Nanobody substitutions against a CHC2-type zinc finger protein

The site on this target, a CHC2-type zinc finger domain-containing protein from a Planctomycetota bacterium, posed a problem of mixed chemistry. Acidic and basic side chains lay close to aromatic and aliphatic ones, across helices, strands and loops. A binder had to cover that surface while compensating any polar group it took out of water.

The target sequence was: MPGVDFDLLRSEITMQQVLDEIGFRATHRDGDQLRGPCQVHGSTSPHSRACSVNLREGRYYCHKCKSHGNQLELYAAVKNTTVYQAAVDLCHALGRDVPWITRW

The starting binder, a nanobody (VHH) of 126 residues, was: QVQLQESGGGLVMTGGSLRLSCAVSGRTLSISFVAWFRQAPGKEREFVSGMDLYGGSTYSADSVKDRFTISRDKTKNTVYLQMNSLKPEDTAVYYCAAADSSFAYRYLNEDNYMYWGQGTQVTVSS

Modelled complex:
């Protein structure tokens, strides 16, 4: 099974694009820092601020379920799949080629 | 970008010990989990041992849990695998892998690791 160029994808697929794909709706915004309901554990309130997202760094952290990581890992967590499969699925959802590489 | 560099592999007699090192460089502050995988000739790559860098919890495959210990040196950004009581079936290429996310139950699956080293050969002779 071929490898995926994760460094390239992290630079070309933004956290904002991932947030759009998973339906994240910020309930608070301060520059690049967002707060809102967590799609990983499924916040019960639409006003929840449990999930922190930093758009510039491309990272998230849920203060309730402690899920965290980069934008590819967020998509994987929300879709309950591997990071490899999430990268493939995101490329397809965004209409771009998967950047295949020889593993290591 | 994150880079992983394994070292410490080599040839050792059955019953011997080795300590593997995985030096982590680059954007190291985002790394939440480091693991060792191994691949013997003709076999699939398998999880050996891993560590959650935030909580310090460690995990090991049943086949090695009494003989291998994973640890780290925070000051050197280095993770170690101490391998004791080595057996011929431990012969493999050992890979260090890392992820930005903490895994509850998914640390066994290599497809959850974005960063990989080049591997280091461990050979255990009879």
């Amino acid at each position: 099974m071929p490898g995926v160029d994760f460094d390239l994808l992290r630079s070309e697929i933004t956290m904002q694009q991932v947030l759009d794909e998973i339906g994240f709706r910020a309930t608070h915004r301060d520059g690049d820092q967002l707060r809102g309901p967590c799609q990983v554990h499924g916040s019960t309130s639409p006003h929840s601020r449990a999930c922190s997202v930093n758009l510039r760094e491309g990272r998230y952290y849920c203060h309730k379920c402690k899920s965290h990581g980069n934008q590819l890992e967020l998509y994987a967590a929300v879709k309950n799949t591997t990071v490899y499969q999430a990268a493939v699925d995101l490329c397809h959802a965004l209409g771009r080629d998967v950047p295949w590489i020889t593993r290591w | 970008q994150v880079q992983l560099q394994e070292s410490g592999g080599g040839l050792v007699m059955t019953g011997g010990s080795l300590r593997l090192s995985c030096a982590v460089s680059g954007r190291t502050l985002s790394i939440s989990f480091v693991a060792w995988f191994r691949q013997a000739p003709g076999k699939e790559r398998e999880f050996v041992s891993g560590m959650d860098l935030y909580g310090g919890s460690t995990y090991s495959a049943d086949s090695v849990k009494d003989r291998f210990t994973i640890s780290r040196d925070k000051t050197k950004n280095t993770v170690y695998l101490q391998m004791n009581s080595l057996k011929p079936e431990d012969t493999a290429v050992y890979y260090c892998a890392a992820a930005d996310s903490s895994f509850a139950y998914r640390y066994l699956n290599e497809d959850n690791y974005m960063y990989w080293g080049q591997g280091t050969q461990v050979t255990v002779s009879s």

All structures and binding outcomes here came from structure prediction, and none was measured. Numbering runs sequentially along each chain and follows no antibody scheme. A script chose the substitutions, all in the binder, and each trial was compared with the template, the best design up to that point.

At the outset, the binder's CDR3 made most of the contacts, running from the target's R10, R59 and E73 across to its T82, V83 and Y84. CDR1 reached the target's H68, and framework residues touched its D7 and W104.

Trial 1. D100→F with S102→F, both in CDR3, appeared to compromise predicted binding severely. D100 had formed salt bridges with the target's R10 and R59 and a hydrogen bond to N70, while the backbone of S102 bonded to the target's H68. The variant could not be placed reliably. Putting a ring in place of a carboxylate between arginines was a plausible cause, but S102→F may have contributed.

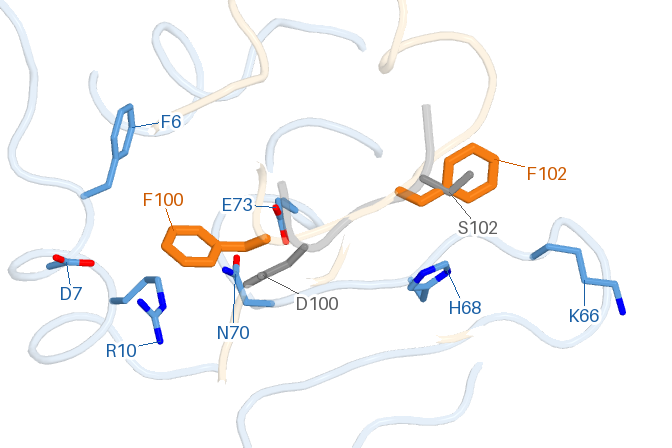
D100→F and S102→F near the target's R10, H68, N70 and E73, with old side chains gray, new ones orange and target residues blue. Only one of the repeated predictions is pictured each time, with dashes for its possible hydrogen bonds; the text goes by what most predictions agree on, which may be fewer bonds.

Trial 2. S32→V in CDR1 gave a large loss of predicted affinity. The serine had hydrogen-bonded to the target's H68, on a strand. Valine has no hydroxyl and branches close to the backbone, so either lost bonding or crowding could have mattered. The modelled complex was too uncertain to say which.

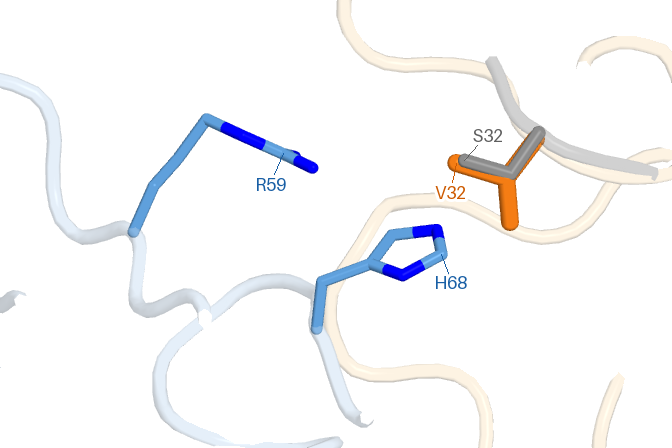
S32→V, laid onto the template's pose, beside the target's R59 and H68.

Trial 3. S32→A came out as affinity-reducing in the prediction, though less severely than valine. Again no dependable pose emerged. Alanine removes the hydroxyl without adding bulk, which suggested that the bond to the target's H68 was valuable in itself.

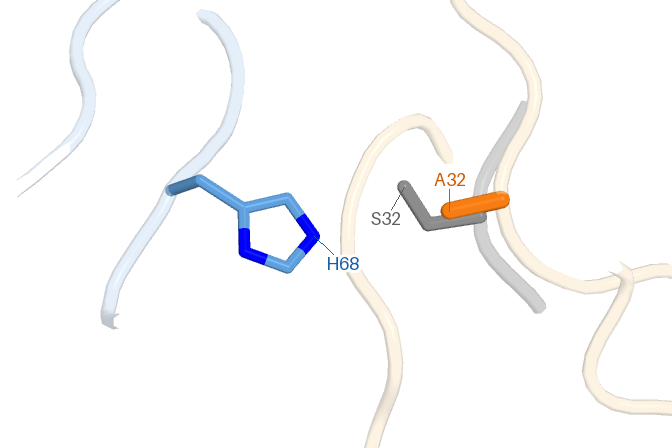
S32→A beside the target's H68.

Trial 4. Y115→M in CDR3 appeared to weaken modelled binding greatly. The tyrosine had only grazed the target's D7, R10 and N70, and the variant had no trustworthy placement. Such faint contacts did not explain the loss, although the ring may have supported the base of the loop.

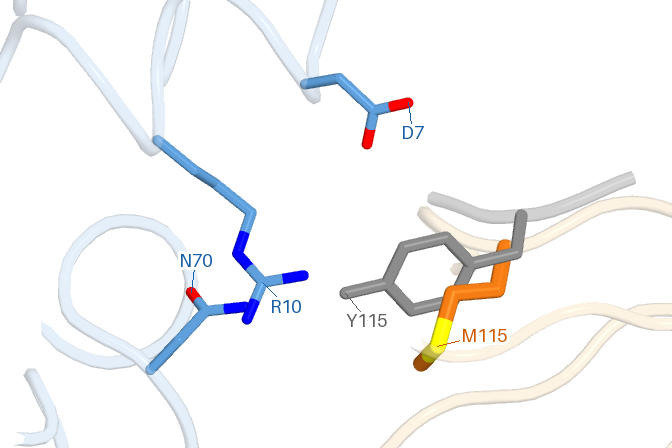
Y115→M near the target's D7, R10 and N70.

Trial 5. D100→N with D111→E, both in CDR3, brought a large drop in predicted affinity. Asparagine removed the charge that had paired with the target's R10 and R59. Glutamate lengthened a residue that had lain against the target's T82 and Y84, formed a salt bridge with R103 and bonded backbone to backbone with V83 and Y84. With the binding mode unresolved, neither substitution could be singled out.

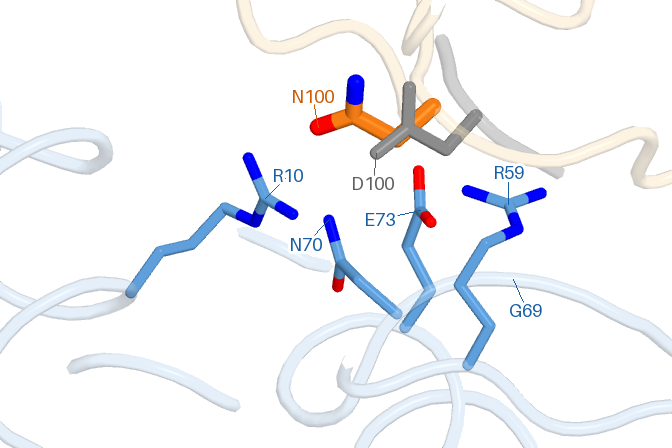
D100→N among the target's R10, R59, N70 and E73.

Trial 6. S102→D with D111→S was classed as lowering predicted affinity. Serine at 111 could not keep the salt bridge to the target's R103, and aspartate added a charge where the binder's backbone had met the target's H68. No firm pose was found, so the share of each remained unknown.

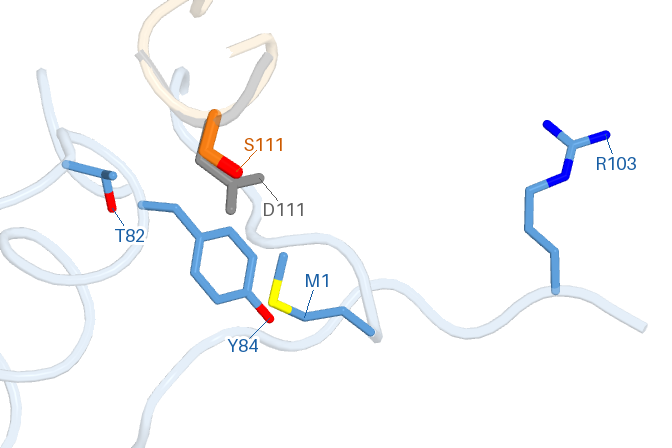
D111→S near the target's M1, T82, Y84 and R103.

Trial 7. D100→E appeared to boost predicted binding. Glutamate kept the salt bridges to the target's R10 and R59, the hydrogen bond to N70 and the backbone bond to E73, whose like charge remained nearby. It gave up a backbone bond to R59 but now also packed against N70. The extra methylene probably let the carboxylate sit more comfortably between the arginines. This variant became the template.

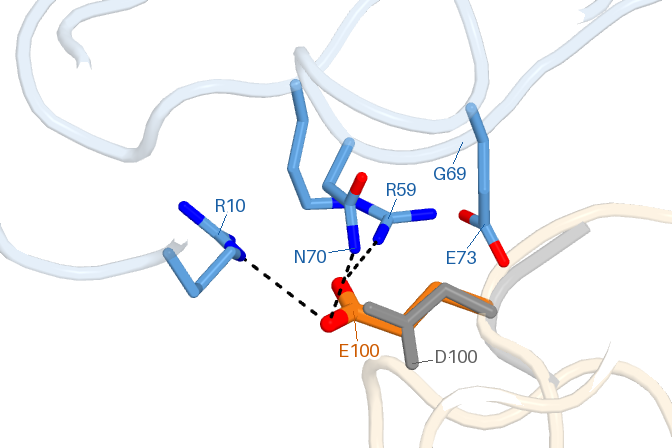
D100→E among the target's R10, R59, N70 and E73.

Trial 8. A99→V with R106→K, both in CDR3, produced a large loss of predicted affinity. Valine, like alanine, only brushed the target's E73. R106 had hydrogen-bonded to the backbone of the target's T81, whereas lysine merely skimmed N80 and T81. The binder's M114 also lost its packing on the target's L72. Either the shorter basic side chain or the bulkier valine could have shifted the loop.

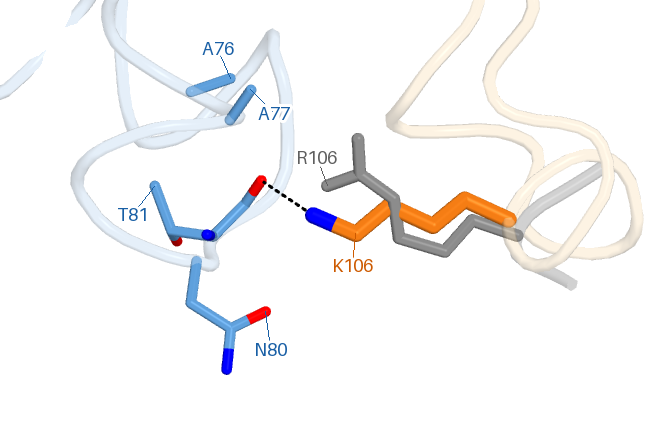
R106→K beside the target's A76, A77, N80 and T81.

Trial 9. Y54→W in CDR2 was rated strongly affinity-reducing in the prediction. Tyrosine had made no consistent contact, while tryptophan packed on the target's H68. Elsewhere, the binder's R45 was no longer close to the like-charged target R103. Both changes looked favorable, so the contacts did not account for the result.

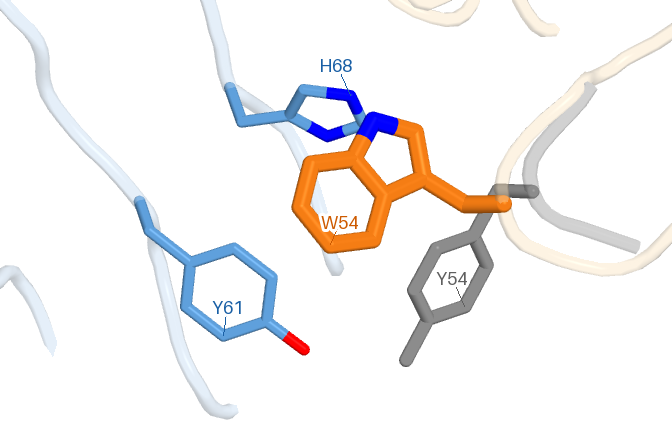
Y54→W beside the target's Y61 and H68.

Trial 10. D111→G with Y115→D appeared to compromise modelled binding. Glycine kept the backbone bonds to the target's V83 and Y84 but lost the packing on T82 and Y84 and the salt bridge to R103. Aspartate at 115 sat near the target's D7, a likely repulsion, and the binder's E100 lost its hydrogen bond to the target's N70. Both substitutions had plausible costs.

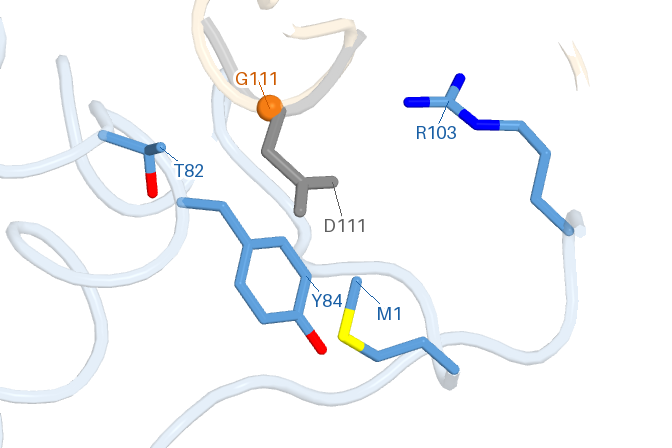
D111→G near the target's M1, T82, Y84 and R103.

Trial 11. E100→R gave a steep fall in predicted affinity. It put a positive charge where glutamate had paired with the target's R10 and R59, and the complex could no longer be modelled with confidence. Together with the phenylalanine and asparagine variants, this suggested that the position needed an acid, despite the nearby target E73.

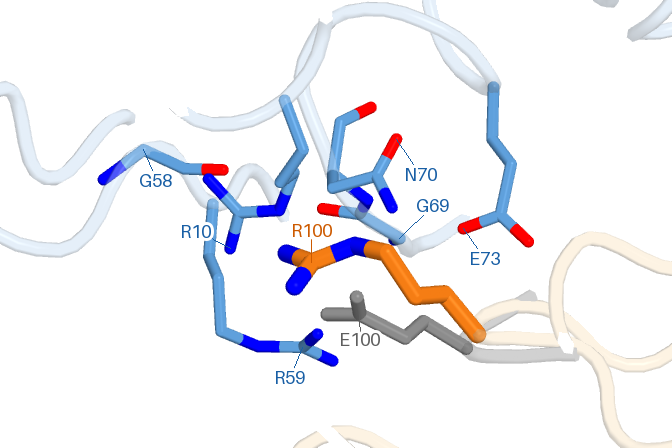
E100→R, laid onto the template's pose, among the target's R10, R59, N70 and E73.

Trial 12. Y113→V in CDR3 ranked as sharply reducing predicted affinity. The tyrosine had made only marginal contact with the target's F6, and the variant had no well-defined pose. The interface contacts offered no explanation, but the ring may have helped shape CDR3.

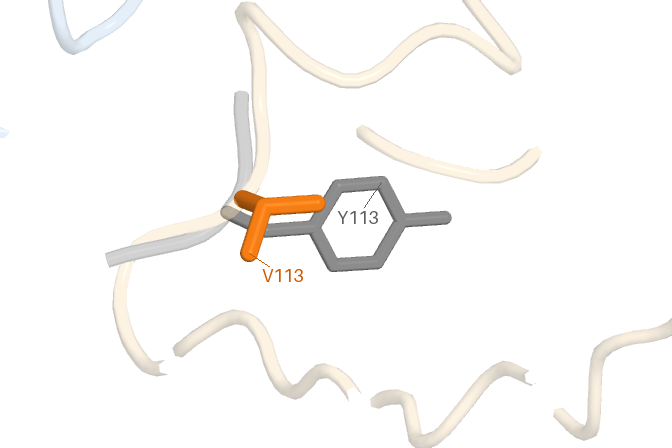
Y113→V, laid onto the template's pose, with no target residue close enough to be drawn.

Trial 13. D111→F appeared to strengthen predicted binding. Phenylalanine gave up the salt bridge to the target's R103, kept the backbone bonds to V83 and Y84 and the packing on T82 and Y84, and reached M1 as well. The binder's R106 gained a hydrogen bond to the target's N80. Covering this partly nonpolar patch seemed worth more than the ion pair, which also fitted the losses in variants carrying glutamate, serine or glycine here. F111 was carried forward.

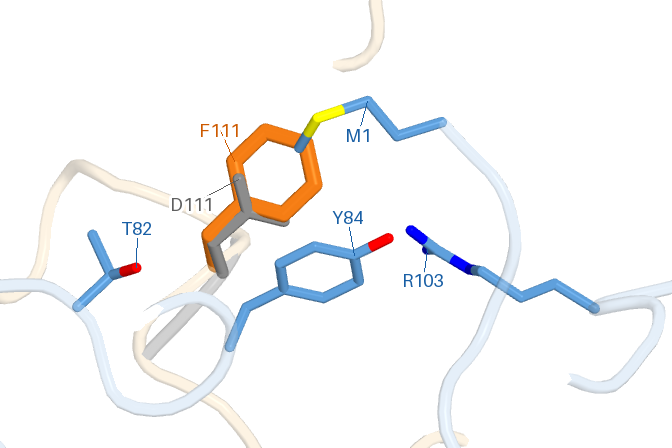
D111→F near the target's M1, T82, Y84 and R103.

Trial 14. M114→N in CDR3 led to a large loss of predicted affinity. Methionine had packed against F6, E73 and V83, all on helices of the target. No reliable pose remained. A shorter, polar amide would probably fill this largely hydrophobic space poorly and be costly to remove from water.

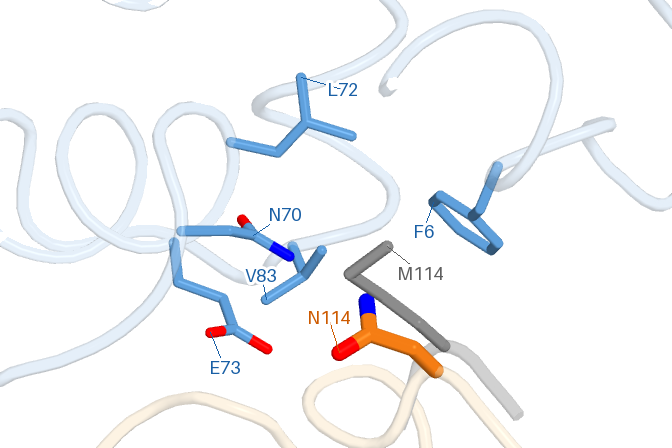
M114→N among the target's F6, L72, E73 and V83.

Trial 15. L29→F in CDR1 with F103→L in CDR3 was classed as affinity-enhancing in the prediction. Neither binder position touched the target consistently before or after, and the binder's R106 lost its bond to the target's N80. The contacts therefore did not explain the gain, which may have come from packing within the nanobody. Both substitutions entered the template.

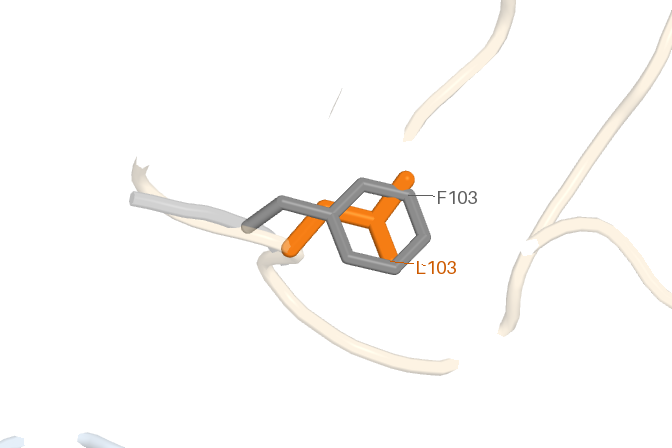
The binder's F103→L, with no target residue close enough to be drawn.

Trial 16. Y54→W with R106→K appeared to improve modelled binding. Where tyrosine had made no lasting contact, tryptophan packed on both Y61 and H68 of the target, and lysine kept arginine's hydrogen bond to the target's T81 backbone. Each had featured in an earlier loss, but the template had since acquired F29, L103 and F111, and A99 was intact. The broader aromatic contact may have helped, though neither substitution was tested alone on this background. Both were kept.

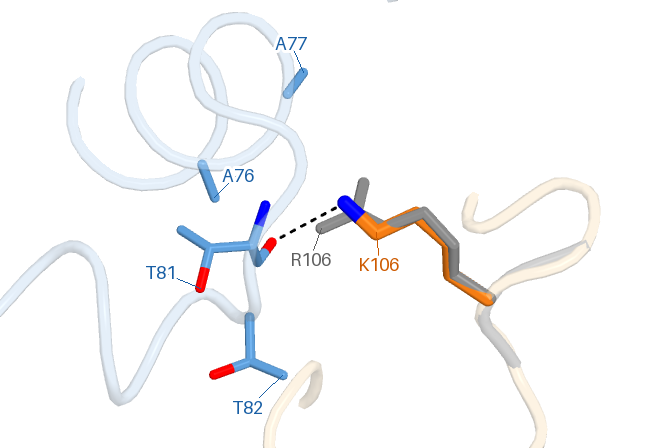
R106→K beside the target's A76, A77, T81 and T82.

Trial 17. Y113→T with Y115→H gave a large loss of predicted affinity. Y113 had lightly touched the target's F6 and V83, and Y115 its D7, R10 and N70. The variant's placement was uncertain. As in trials 4 and 12, the loss far exceeded what these contacts suggested, hinting at a structural role for the tyrosines.

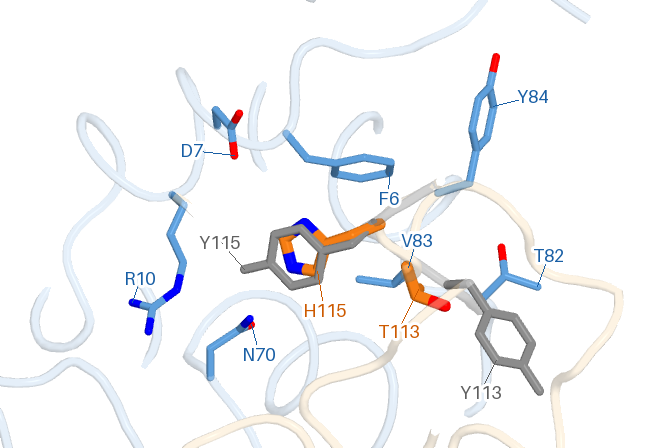
Y113→T and Y115→H, laid onto the template's pose, near the target's F6, D7, R10, N70 and V83.

Trial 18. S32→L came out as reducing predicted affinity. Serine had both hydrogen-bonded to and packed on the target's H68, whereas leucine only grazed R59 and H68. A new salt bridge from the binder's R27 to the target's D7, and a backbone bond from the binder's E100 to the target's R59, did not compensate. As with valine and alanine, the missing hydroxyl was the likely cost.

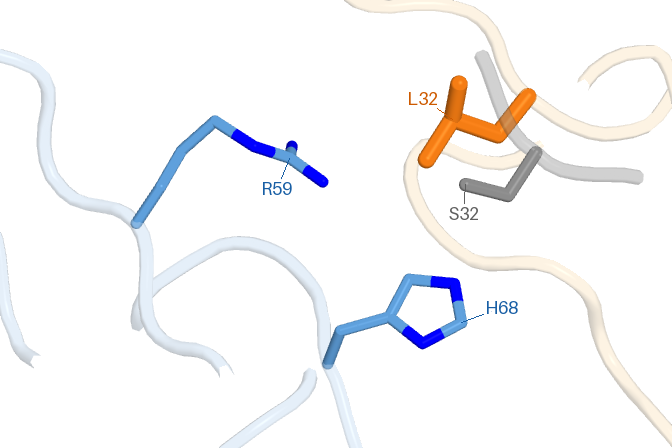
S32→L beside the target's R59 and H68.

The best design was the one from trial 16, carrying L29→F, Y54→W, D100→E, F103→L, R106→K and D111→F. Its predicted binding was far better than that of the start, and its interface was modelled with confidence.

Its sequence was: QVQLQESGGGLVMTGGSLRLSCAVSGRTFSISFVAWFRQAPGKEREFVSGMDLWGGSTYSADSVKDRFTISRDKTKNTVYLQMNSLKPEDTAVYYCAAAESSLAYKYLNEFNYMYWGQGTQVTVSS

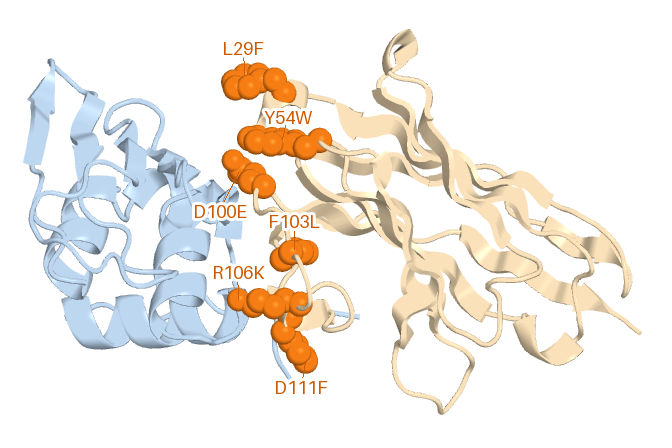
The whole final complex, with the target pale blue, the binder pale orange and the side chains that differ from the start as orange spheres.

For this target, the predictions favored an acid at binder position 100, preferably glutamate, to meet the target's R10, R59 and N70, and a small hydroxyl at 32 for the target's H68. They favored nonpolar side chains further along CDR3: phenylalanine at 111 over the target's M1, T82 and Y84, with the backbone bonds to V83 and Y84 preserved, and methionine at 114 against F6, L72, E73 and V83. The binder's S101 and N112 also hydrogen-bonded to the target, but were never varied.

Tryptophan at 54, against the target's Y61 and H68, and lysine at 106, at its T81 backbone, were favored only as a pair on the later template. F29 and L103 were likewise favored together, without a clear reason. The predictions argued against removing or reversing the charge at 100, putting a nonpolar residue at 32 or asparagine at 114, and replacing the binder's Y113 or Y115, however little those tyrosines touched the target.